# Mutating a nanobody against a WYL domain-containing protein

The target is a WYL domain-containing protein from Streptosporangiaceae, possibly just one domain of it. The site combines strand residues, helical patches and a connecting loop, and offers both hydrophobic and charged side chains.

Target sequence: MPIRTAIAERHRLEFSYKGLPRTVTPWALGITKDGVWRVRAAQVGGFSSSGRAGDDLPKLFDVAGMSGLVLLPEHFEVPLQYRQDDSAFVRLDIQL

Starting nanobody: EVQLVESGGGLVQAGGSLRLSCVASGIDISDDIMAWYRQPPGNERDWVATIYEDDTYYADSVKGRFTVSRDNAKNTLYLQMNSLEPEDTATYYCWDVEDLIWGQGTLVTVSS

The predicted pose of the binder on its target:
Amino acid sequence: MPIRTAIAERHRLEFSYKGLPRTVTPWALGITKDGVWRVRAAQVGGFSSSGRAGDDLPKLFDVAGMSGLVLLPEHFEVPLQYRQDDSAFVRLDIQL
Amino acid sequence: EVQLVESGGGLVQAGGSLRLSCVASGIDISDDIMAWYRQPPGNERDWVATIYEDDTYYADSVKGRFTVSRDNAKNTLYLQMNSLEPEDTATYYCWDVEDLIWGQGTLVTVSS
Repeated sequence: MPIRTAIAERHRLEFSYKGLPRTVTPWALGITKDGVWRVRAAQVGGFSSSGRAGDDLPKLFDVAGMSGLVLLPEHFEVPLQYRQDDSAFVRLDIQL
Repeated sequence: EVQLVESGGGLVQAGGSLRLSCVASGIDISDDIMAWYRQPPGNERDWVATIYEDDTYYADSVKGRFTVSRDNAKNTLYLQMNSLEPEDTATYYCWDVEDLIWGQGTLVTVSS
């Protein structure tokens, strides 16, 4: 599973989302309060419908809305501001 | 080759029941996180239900009417749909969340 591997080994991910290319650093994967599978990730490249690529603020991405998912060779460091047990998730599968 | 194949769709009157099946080949789904999604005509895919280990999760619109389950011996995911309503009309997709694999879909049409 590429997303789980990327979180476990701290790899960047690349995918298309809402028709735009995204490069992210994934922080957590699980089920959010609405029952949907999501990944919390900081976008570090590509385009965003909100207009800020490379913003340090993490977003929730709907896993079912991702296409062309690629695990990139680049690693990332755990962000200093990262905190475990993101309260958006009712069931965490894996986190940093 | 990994495939998910849905079946059990069809035409049913409102208030009726159907059971959908999703048979997996080339992969063992017994420990996988599995989900059902549906796509109403002209709309985006909507989440319906998820099974993760022994836990099940449902969209509010189907709680109490739909039940997701699996039979590990048959490598099959099920969706039991009771008290069907016309708004349940959609193509239903099985999704293996672990491997990011979708089935081809099975059409359910609920007539009034």

Numbering is sequential along each chain, with no antibody scheme applied. Every structure and binding outcome here comes from computation, and nothing has been measured.

At the start, the binder's CDR2 meets target Arg91 and Ile31, its CDR3 reaches target Arg4 and Val63, and all three CDRs touch target Trp37. Each candidate is built from the running best and compared with it. Mutated positions always belong to the binder.

## Around target Trp37 and Arg91

The first candidate changes isoleucine 33 to asparagine in CDR1, where the isoleucine rests against target Trp37. With this mutation, recognition is predicted to improve greatly, and it becomes the running best. Asn33 still touches Trp37. Elsewhere, binder Thr50 gains a hydrogen bond to the backbone of target Gly35, binder Tyr57 meets that glycine, and binder Trp95 reaches Trp37. The smaller, polar residue may let the whole face settle more closely.

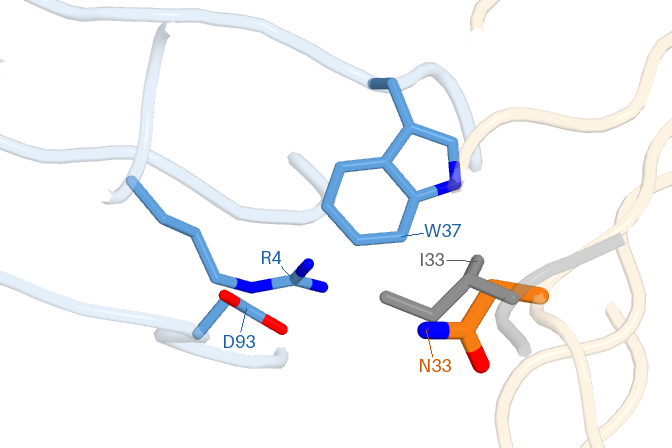
Isoleucine 33 to asparagine near target Arg4, Trp37 and Asp93, with the old side chain gray, the new one orange and target residues blue. Dashes in these pictures mark polar contacts in a single prediction; the text goes by what most predictions agree on, which may be fewer bonds.

Next is valine 97 to leucine, at a CDR3 position that also touches target Trp37. The modelled binder is about as sticky as before, so valine stays. Leucine extends to target Met1 and Val63, but the added hydrophobic contact brings no evident benefit.

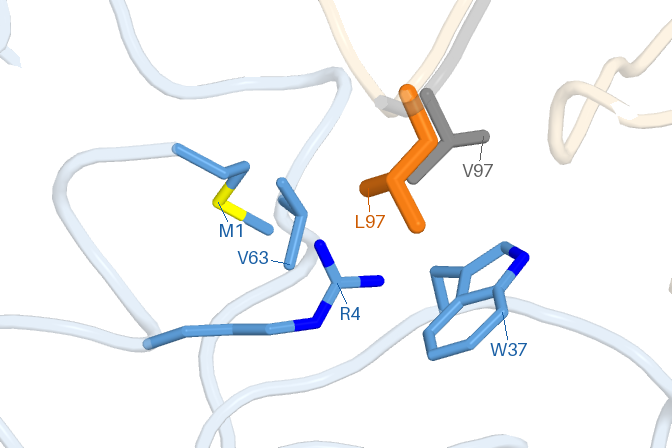
Valine 97 to leucine beside target Met1, Trp37 and Val63.

One candidate combines asparagine 33 to leucine, aspartate 55 to histidine and leucine 100 to arginine. Asn33 lies on target Trp37, Asp55 forms a salt bridge with target Arg91, and Leu100 grazes target Met1, Pro2, Val63 and Leu69. The expected effect is much weaker binding. No reliable pose emerges. Losing the salt bridge or bringing charge to a hydrophobic patch could each contribute.

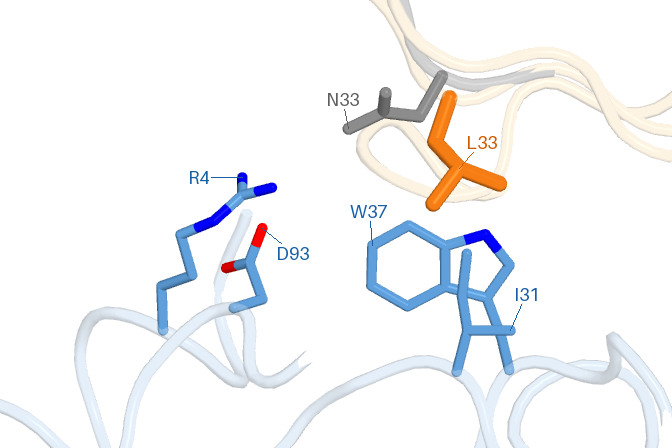
Asparagine 33 to leucine, laid onto the earlier pose, near target Ile31 and Trp37.

The same positions, with the same contacts, now take asparagine 33 to threonine, aspartate 55 to tyrosine and leucine 100 to alanine. The computed call is far worse. The binder again lacks a dependable placement. Both combinations remove the acid facing target Arg91, though neither isolates its role.

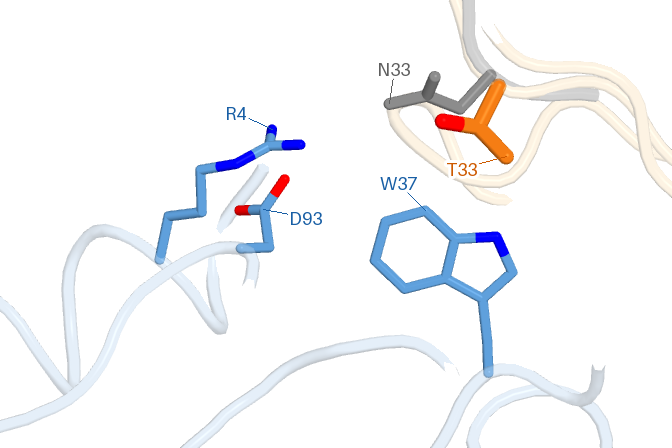
Asparagine 33 to threonine, laid onto the earlier pose, near target Arg4, Trp37 and Asp93.

In CDR2, tyrosine 52 goes to histidine. The tyrosine lies against target Ile31, Trp37 and Arg91 and hydrogen-bonds to target Asp93. The variant is predicted to lower affinity sharply. Histidine keeps Ile31 and hydrogen-bonds to Arg91, but loses Asp93 and Trp37, and binder Trp95 also leaves Trp37. The shorter ring seems to fit this surface poorly.

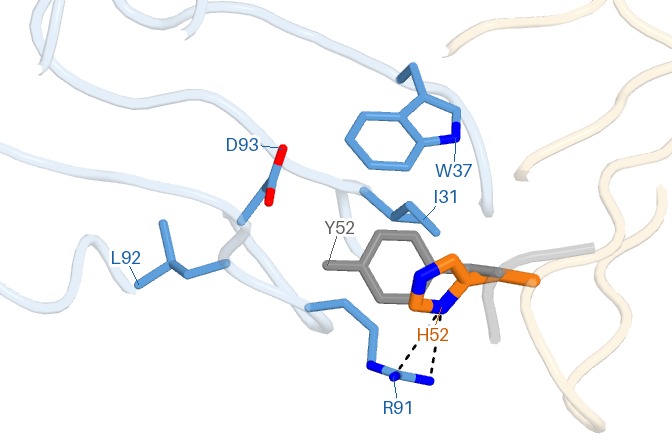
Tyrosine 52 to histidine among target Ile31, Trp37, Arg91 and Asp93.

Aspartate 31 to serine alters a CDR1 residue with no lasting target contact. Should it be made, recognition is expected to continue essentially unaltered, and it is not kept. Serine also stays clear of the target, which probably explains the indifference.

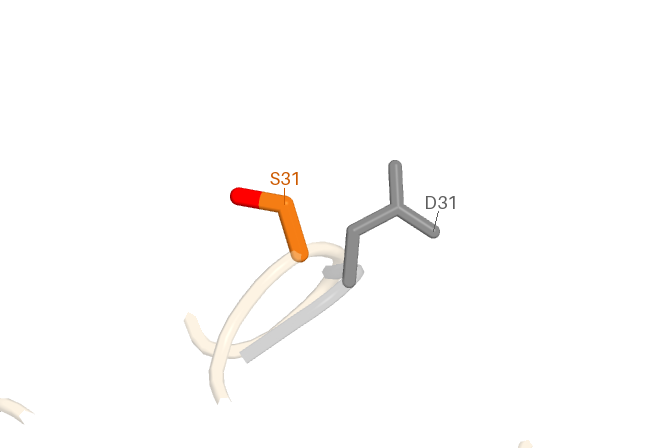
Aspartate 31 to serine, with no target residue close enough to draw.

## The acidic contacts and CDR2

This candidate joins asparagine 33 to tryptophan, glutamate 53 to aspartate and aspartate 55 to tyrosine. Asn33 touches target Trp37, while both acids pair with target Arg91. Together the mutations make the modelled binder far less sticky. It finds no convincing pose. Crowding at 33 and disrupted pairing with the arginine are both plausible causes.

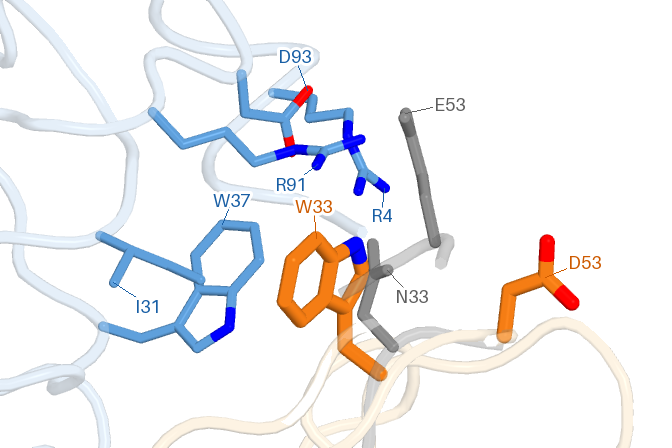
Asparagine 33 to tryptophan and glutamate 53 to aspartate near target Trp37, Arg91 and Asp93.

Next come aspartate 55 to glutamate, tyrosine 57 to aspartate and glutamate 98 to leucine. Asp55 pairs with target Arg91, Tyr57 covers target Ile31, Gly35 and Val90, and Glu98 pairs with target Arg4. Predicted binding gets much weaker. The complex cannot be placed with confidence. Charge replaces a ring on a nonpolar patch and Arg4 loses its partner, but the effects cannot be separated.

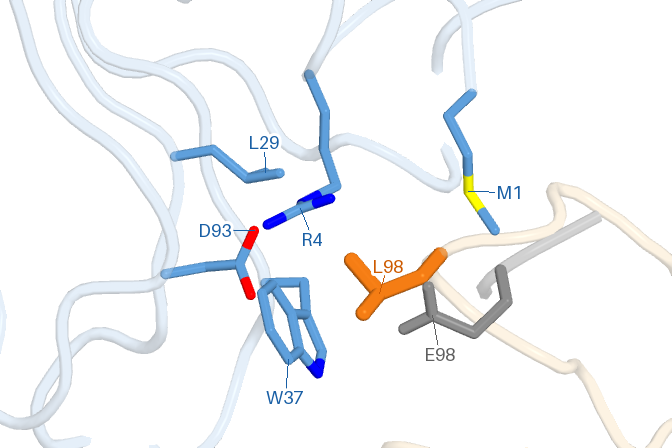
Glutamate 98 to leucine near target Met1, Arg4 and Trp37.

Tyrosine 52 to phenylalanine removes only the hydroxyl from the ring that touches target Ile31, Trp37 and Arg91 and bonds to Asp93. The computed call is worse. Phenylalanine touches all of these but cannot make the hydrogen bond, and binder Glu98 now sits near the like-charged Asp93. A ring here apparently benefits from a polar tip suited to that acid.

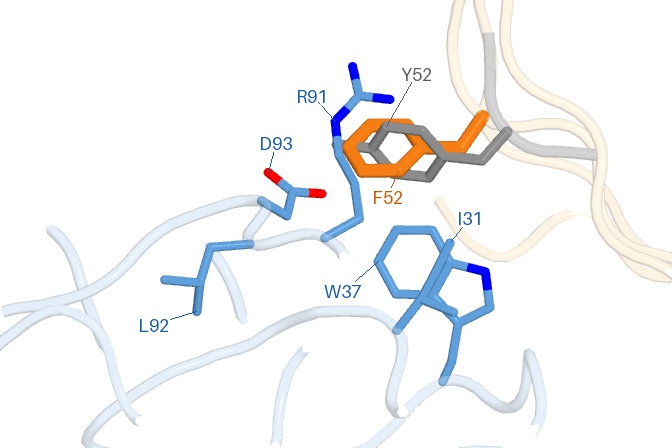
Tyrosine 52 to phenylalanine among target Ile31, Trp37, Arg91 and Asp93.

Tyrosine 52 to isoleucine puts a branched aliphatic group in place of the same ring and its bond to target Asp93. This variant is predicted to be strongly affinity-lowering. No trustworthy pose results. Isoleucine may take up room without offering either flat packing or a hydrogen bond.

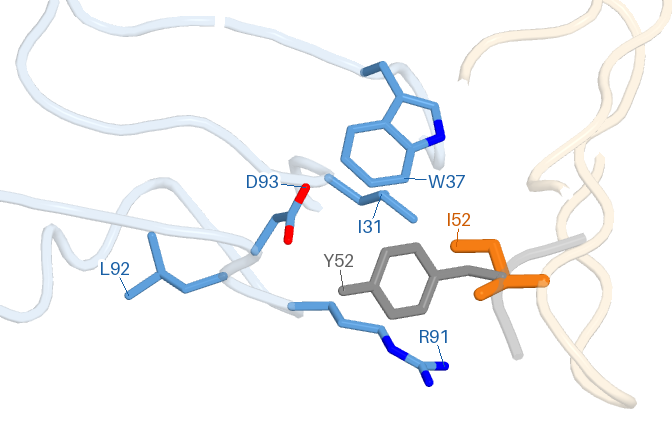
Tyrosine 52 to isoleucine near target Ile31, Trp37, Arg91 and Asp93.

Tyrosine 52 to glycine removes the side chain, along with its contacts to target Ile31, Trp37, Arg91 and Asp93. Recognition is predicted to improve, and this becomes the running best. Gly52 only brushes Arg91, and binder Glu53 loses its salt bridge there, but binder Asn33 now hydrogen-bonds to that arginine. Clearing the space may allow a pairing that the larger residues, even well-fitted tyrosine, obstruct.

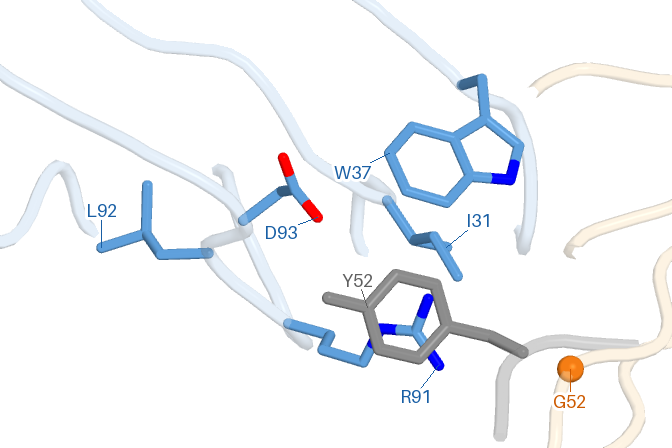
Tyrosine 52 to glycine near target Ile31, Trp37, Arg91 and Asp93.

## The target's N-terminus and the Ile31–Gly35 patch

This candidate carries asparagine 33 to serine, tyrosine 57 to alanine and leucine 100 to valine. Asn33 engages target Trp37 and Arg91, Tyr57 covers target Ile31, Gly35 and Val90, and Leu100 rests on target Pro2. The binder is expected to become much less sticky. Its pose is unresolved. Shortening all three side chains may remove too much contact at once.

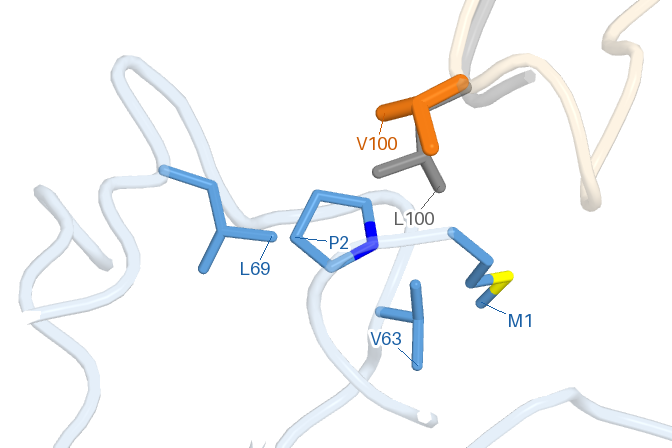
Leucine 100 to valine, laid onto the earlier pose, near target Met1, Pro2, Val63 and Leu69.

Glutamate 98 to lysine reverses the charge of the residue paired with target Arg4. The likely effect, as modelled, is weaker binding. Lysine only skims target Met1, and the salt bridge is gone. The arginine evidently suits an acidic neighbour.

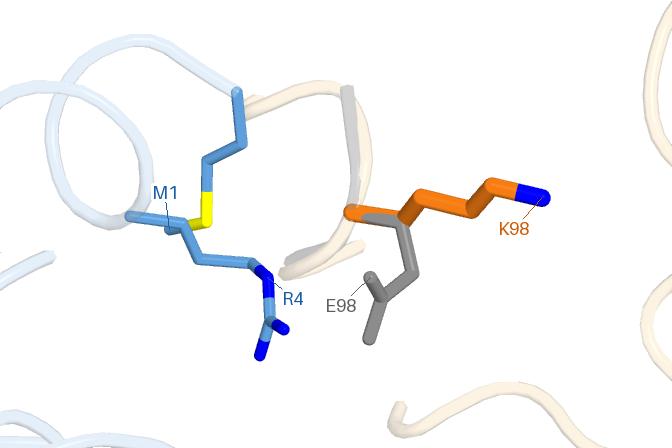
Glutamate 98 to lysine near target Met1 and Arg4.

Valine 97 to leucine returns, now alongside Gly52, with the valine still on target Trp37. The computed call is no real difference, so valine stays. Leucine again adds target Met1 and Val63, and binder Tyr37 gains a hydrogen bond to target Asp62. These extra contacts do not translate into an advantage.

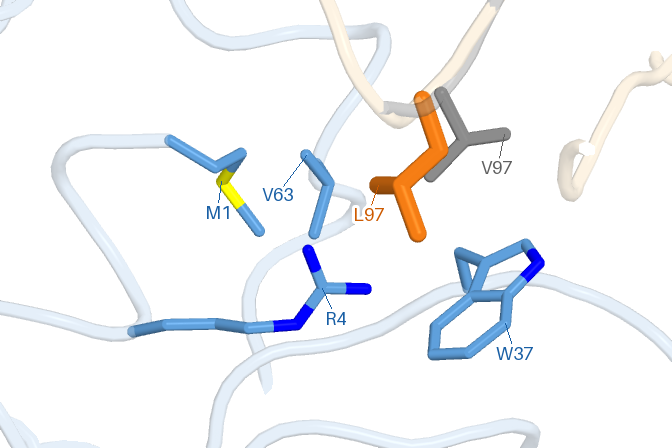
Valine 97 to leucine beside target Met1, Arg4, Trp37 and Val63.

Tyrosine 58 to aspartate changes a CDR2 residue that only grazes target Asp34. The variant is predicted to lower affinity. Asp58 makes no steady contact. Repulsion from Asp34 is possible, but the contacts alone do not explain the loss.

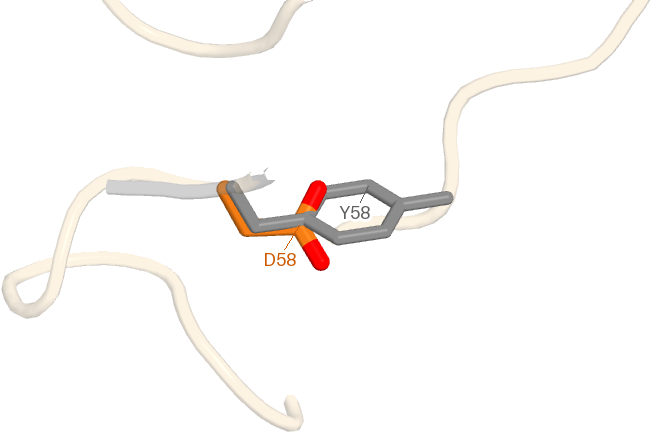
Tyrosine 58 to aspartate, with no target residue close enough to draw.

Another candidate combines asparagine 33 to isoleucine, glycine 52 to tyrosine and glutamate 98 to valine. Asn33 engages target Trp37 and Arg91, Gly52 brushes Arg91, and Glu98 pairs with target Arg4. Should these be made, predicted recognition deteriorates badly. Tyr52 recovers its former contacts and binder Glu53 pairs with Arg91 again. However, Ile33 keeps only Trp37, and Val98 merely skims target Met1 and Arg4. The outcome fits the earlier single mutations at these positions.

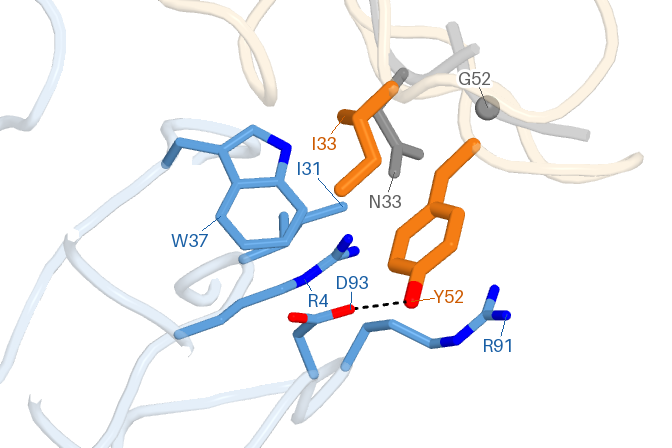
Glycine 52 to tyrosine and asparagine 33 to isoleucine near target Ile31, Trp37, Arg91 and Asp93.

Tyrosine 57 to isoleucine replaces the ring spanning target Ile31, Gly35 and Val90. This renders the modelled binder far less sticky. Isoleucine retains only Gly35, suggesting that hydrophobicity cannot substitute for the ring's reach and shape.

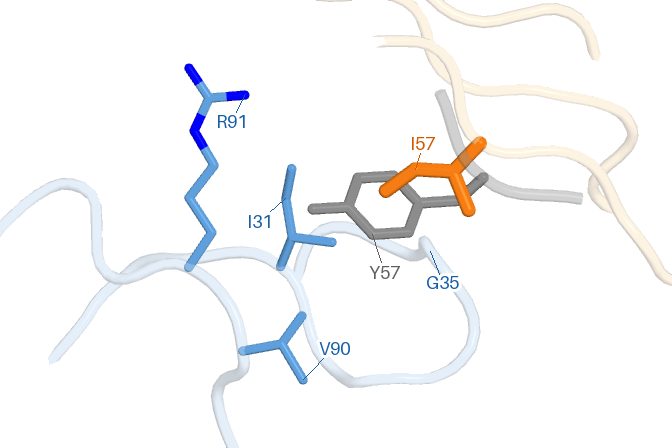
Tyrosine 57 to isoleucine beside target Ile31, Gly35 and Val90.

Next, aspartate 28 to threonine, valine 97 to leucine and aspartate 99 to asparagine come together. Neither aspartate has a steady target contact, and Val97 touches target Trp37. Binding is predicted to get stronger, and all three enter the running best. Leu97 spans target Met1, Trp37 and Val63, while Thr28 and Asn99 stay off the target. Leucine alone made little difference, so the contacts do not explain the gain. Reduced negative charge or altered loop shape might contribute.

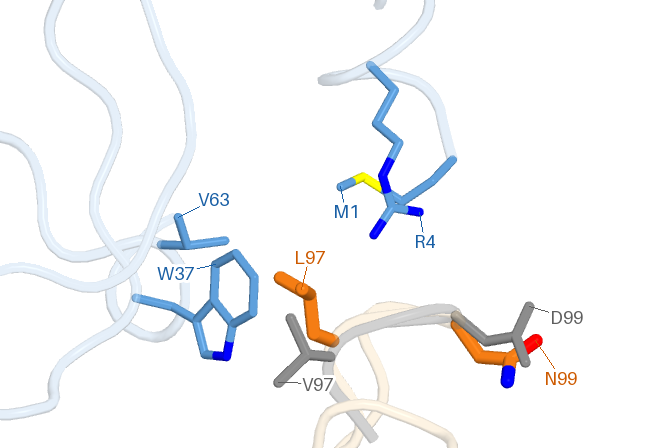
Valine 97 to leucine and aspartate 99 to asparagine near target Met1, Arg4, Trp37 and Val63.

Tyrosine 57 to serine puts a small polar group where the ring covers target Ile31, Gly35 and Val90. The computed call is worse. Serine scarcely reaches Gly35, and binder Asn33 loses its hydrogen bond to target Arg91. As with isoleucine, uncovering this patch probably accounts for the loss.

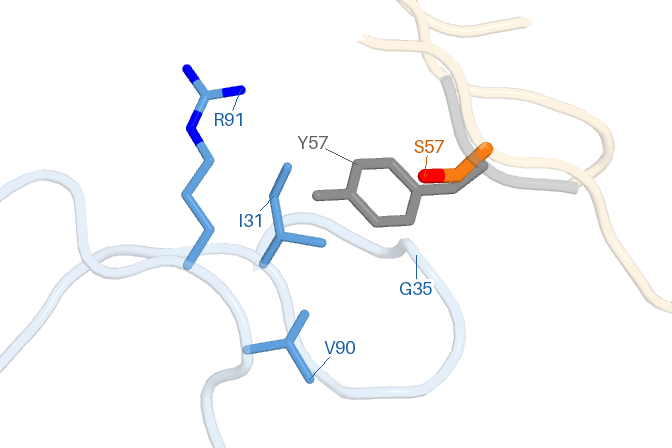
Tyrosine 57 to serine near target Ile31, Gly35, Val90 and Arg91.

## The interface as a whole

The best design carries Thr28, Asn33, Gly52, Leu97 and Asn99. It is predicted to bind far better than the start, with a confidently modelled interface.

Final nanobody: EVQLVESGGGLVQAGGSLRLSCVASGITISDDNMAWYRQPPGNERDWVATIGEDDTYYADSVKGRFTVSRDNAKNTLYLQMNSLEPEDTATYYCWDLENLIWGQGTLVTVSS

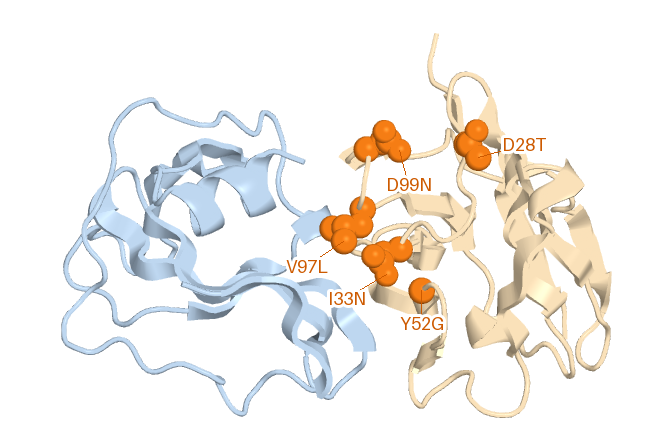
The whole final complex, with the target pale blue, the binder pale orange and side chains that differ from the start as orange spheres.

The predictions favor a compact polar residue at binder position 33, with asparagine touching target Trp37 and bonding to Arg91, and glycine at 52. They favor a broad aromatic ring at 57 over target Ile31, Gly35 and Val90, and an acid at 98 facing target Arg4. Binder Asp55 keeps its salt bridge to Arg91, though it is never tested alone.

Binder Trp95, Leu97 and Leu100 supply hydrophobic cover across target Met1, Pro2, Trp37 and Val63, with valine serving about as well at 97 in direct comparisons. Binder Trp47 and Thr50 hold the region around target Gly35, while binder Tyr37 and Trp102 meet target Ala64. These four and Trp95 are never mutated, so their importance is inferred from contacts alone.

The predictions disfavor isoleucine at 33, histidine, phenylalanine or isoleucine at 52, losing the ring at 57, an acid at 58 and a positive charge at 98. Added contact alone is a poor guide here: a longer side chain at 97 changes little, while removing the one at 52 improves predicted binding.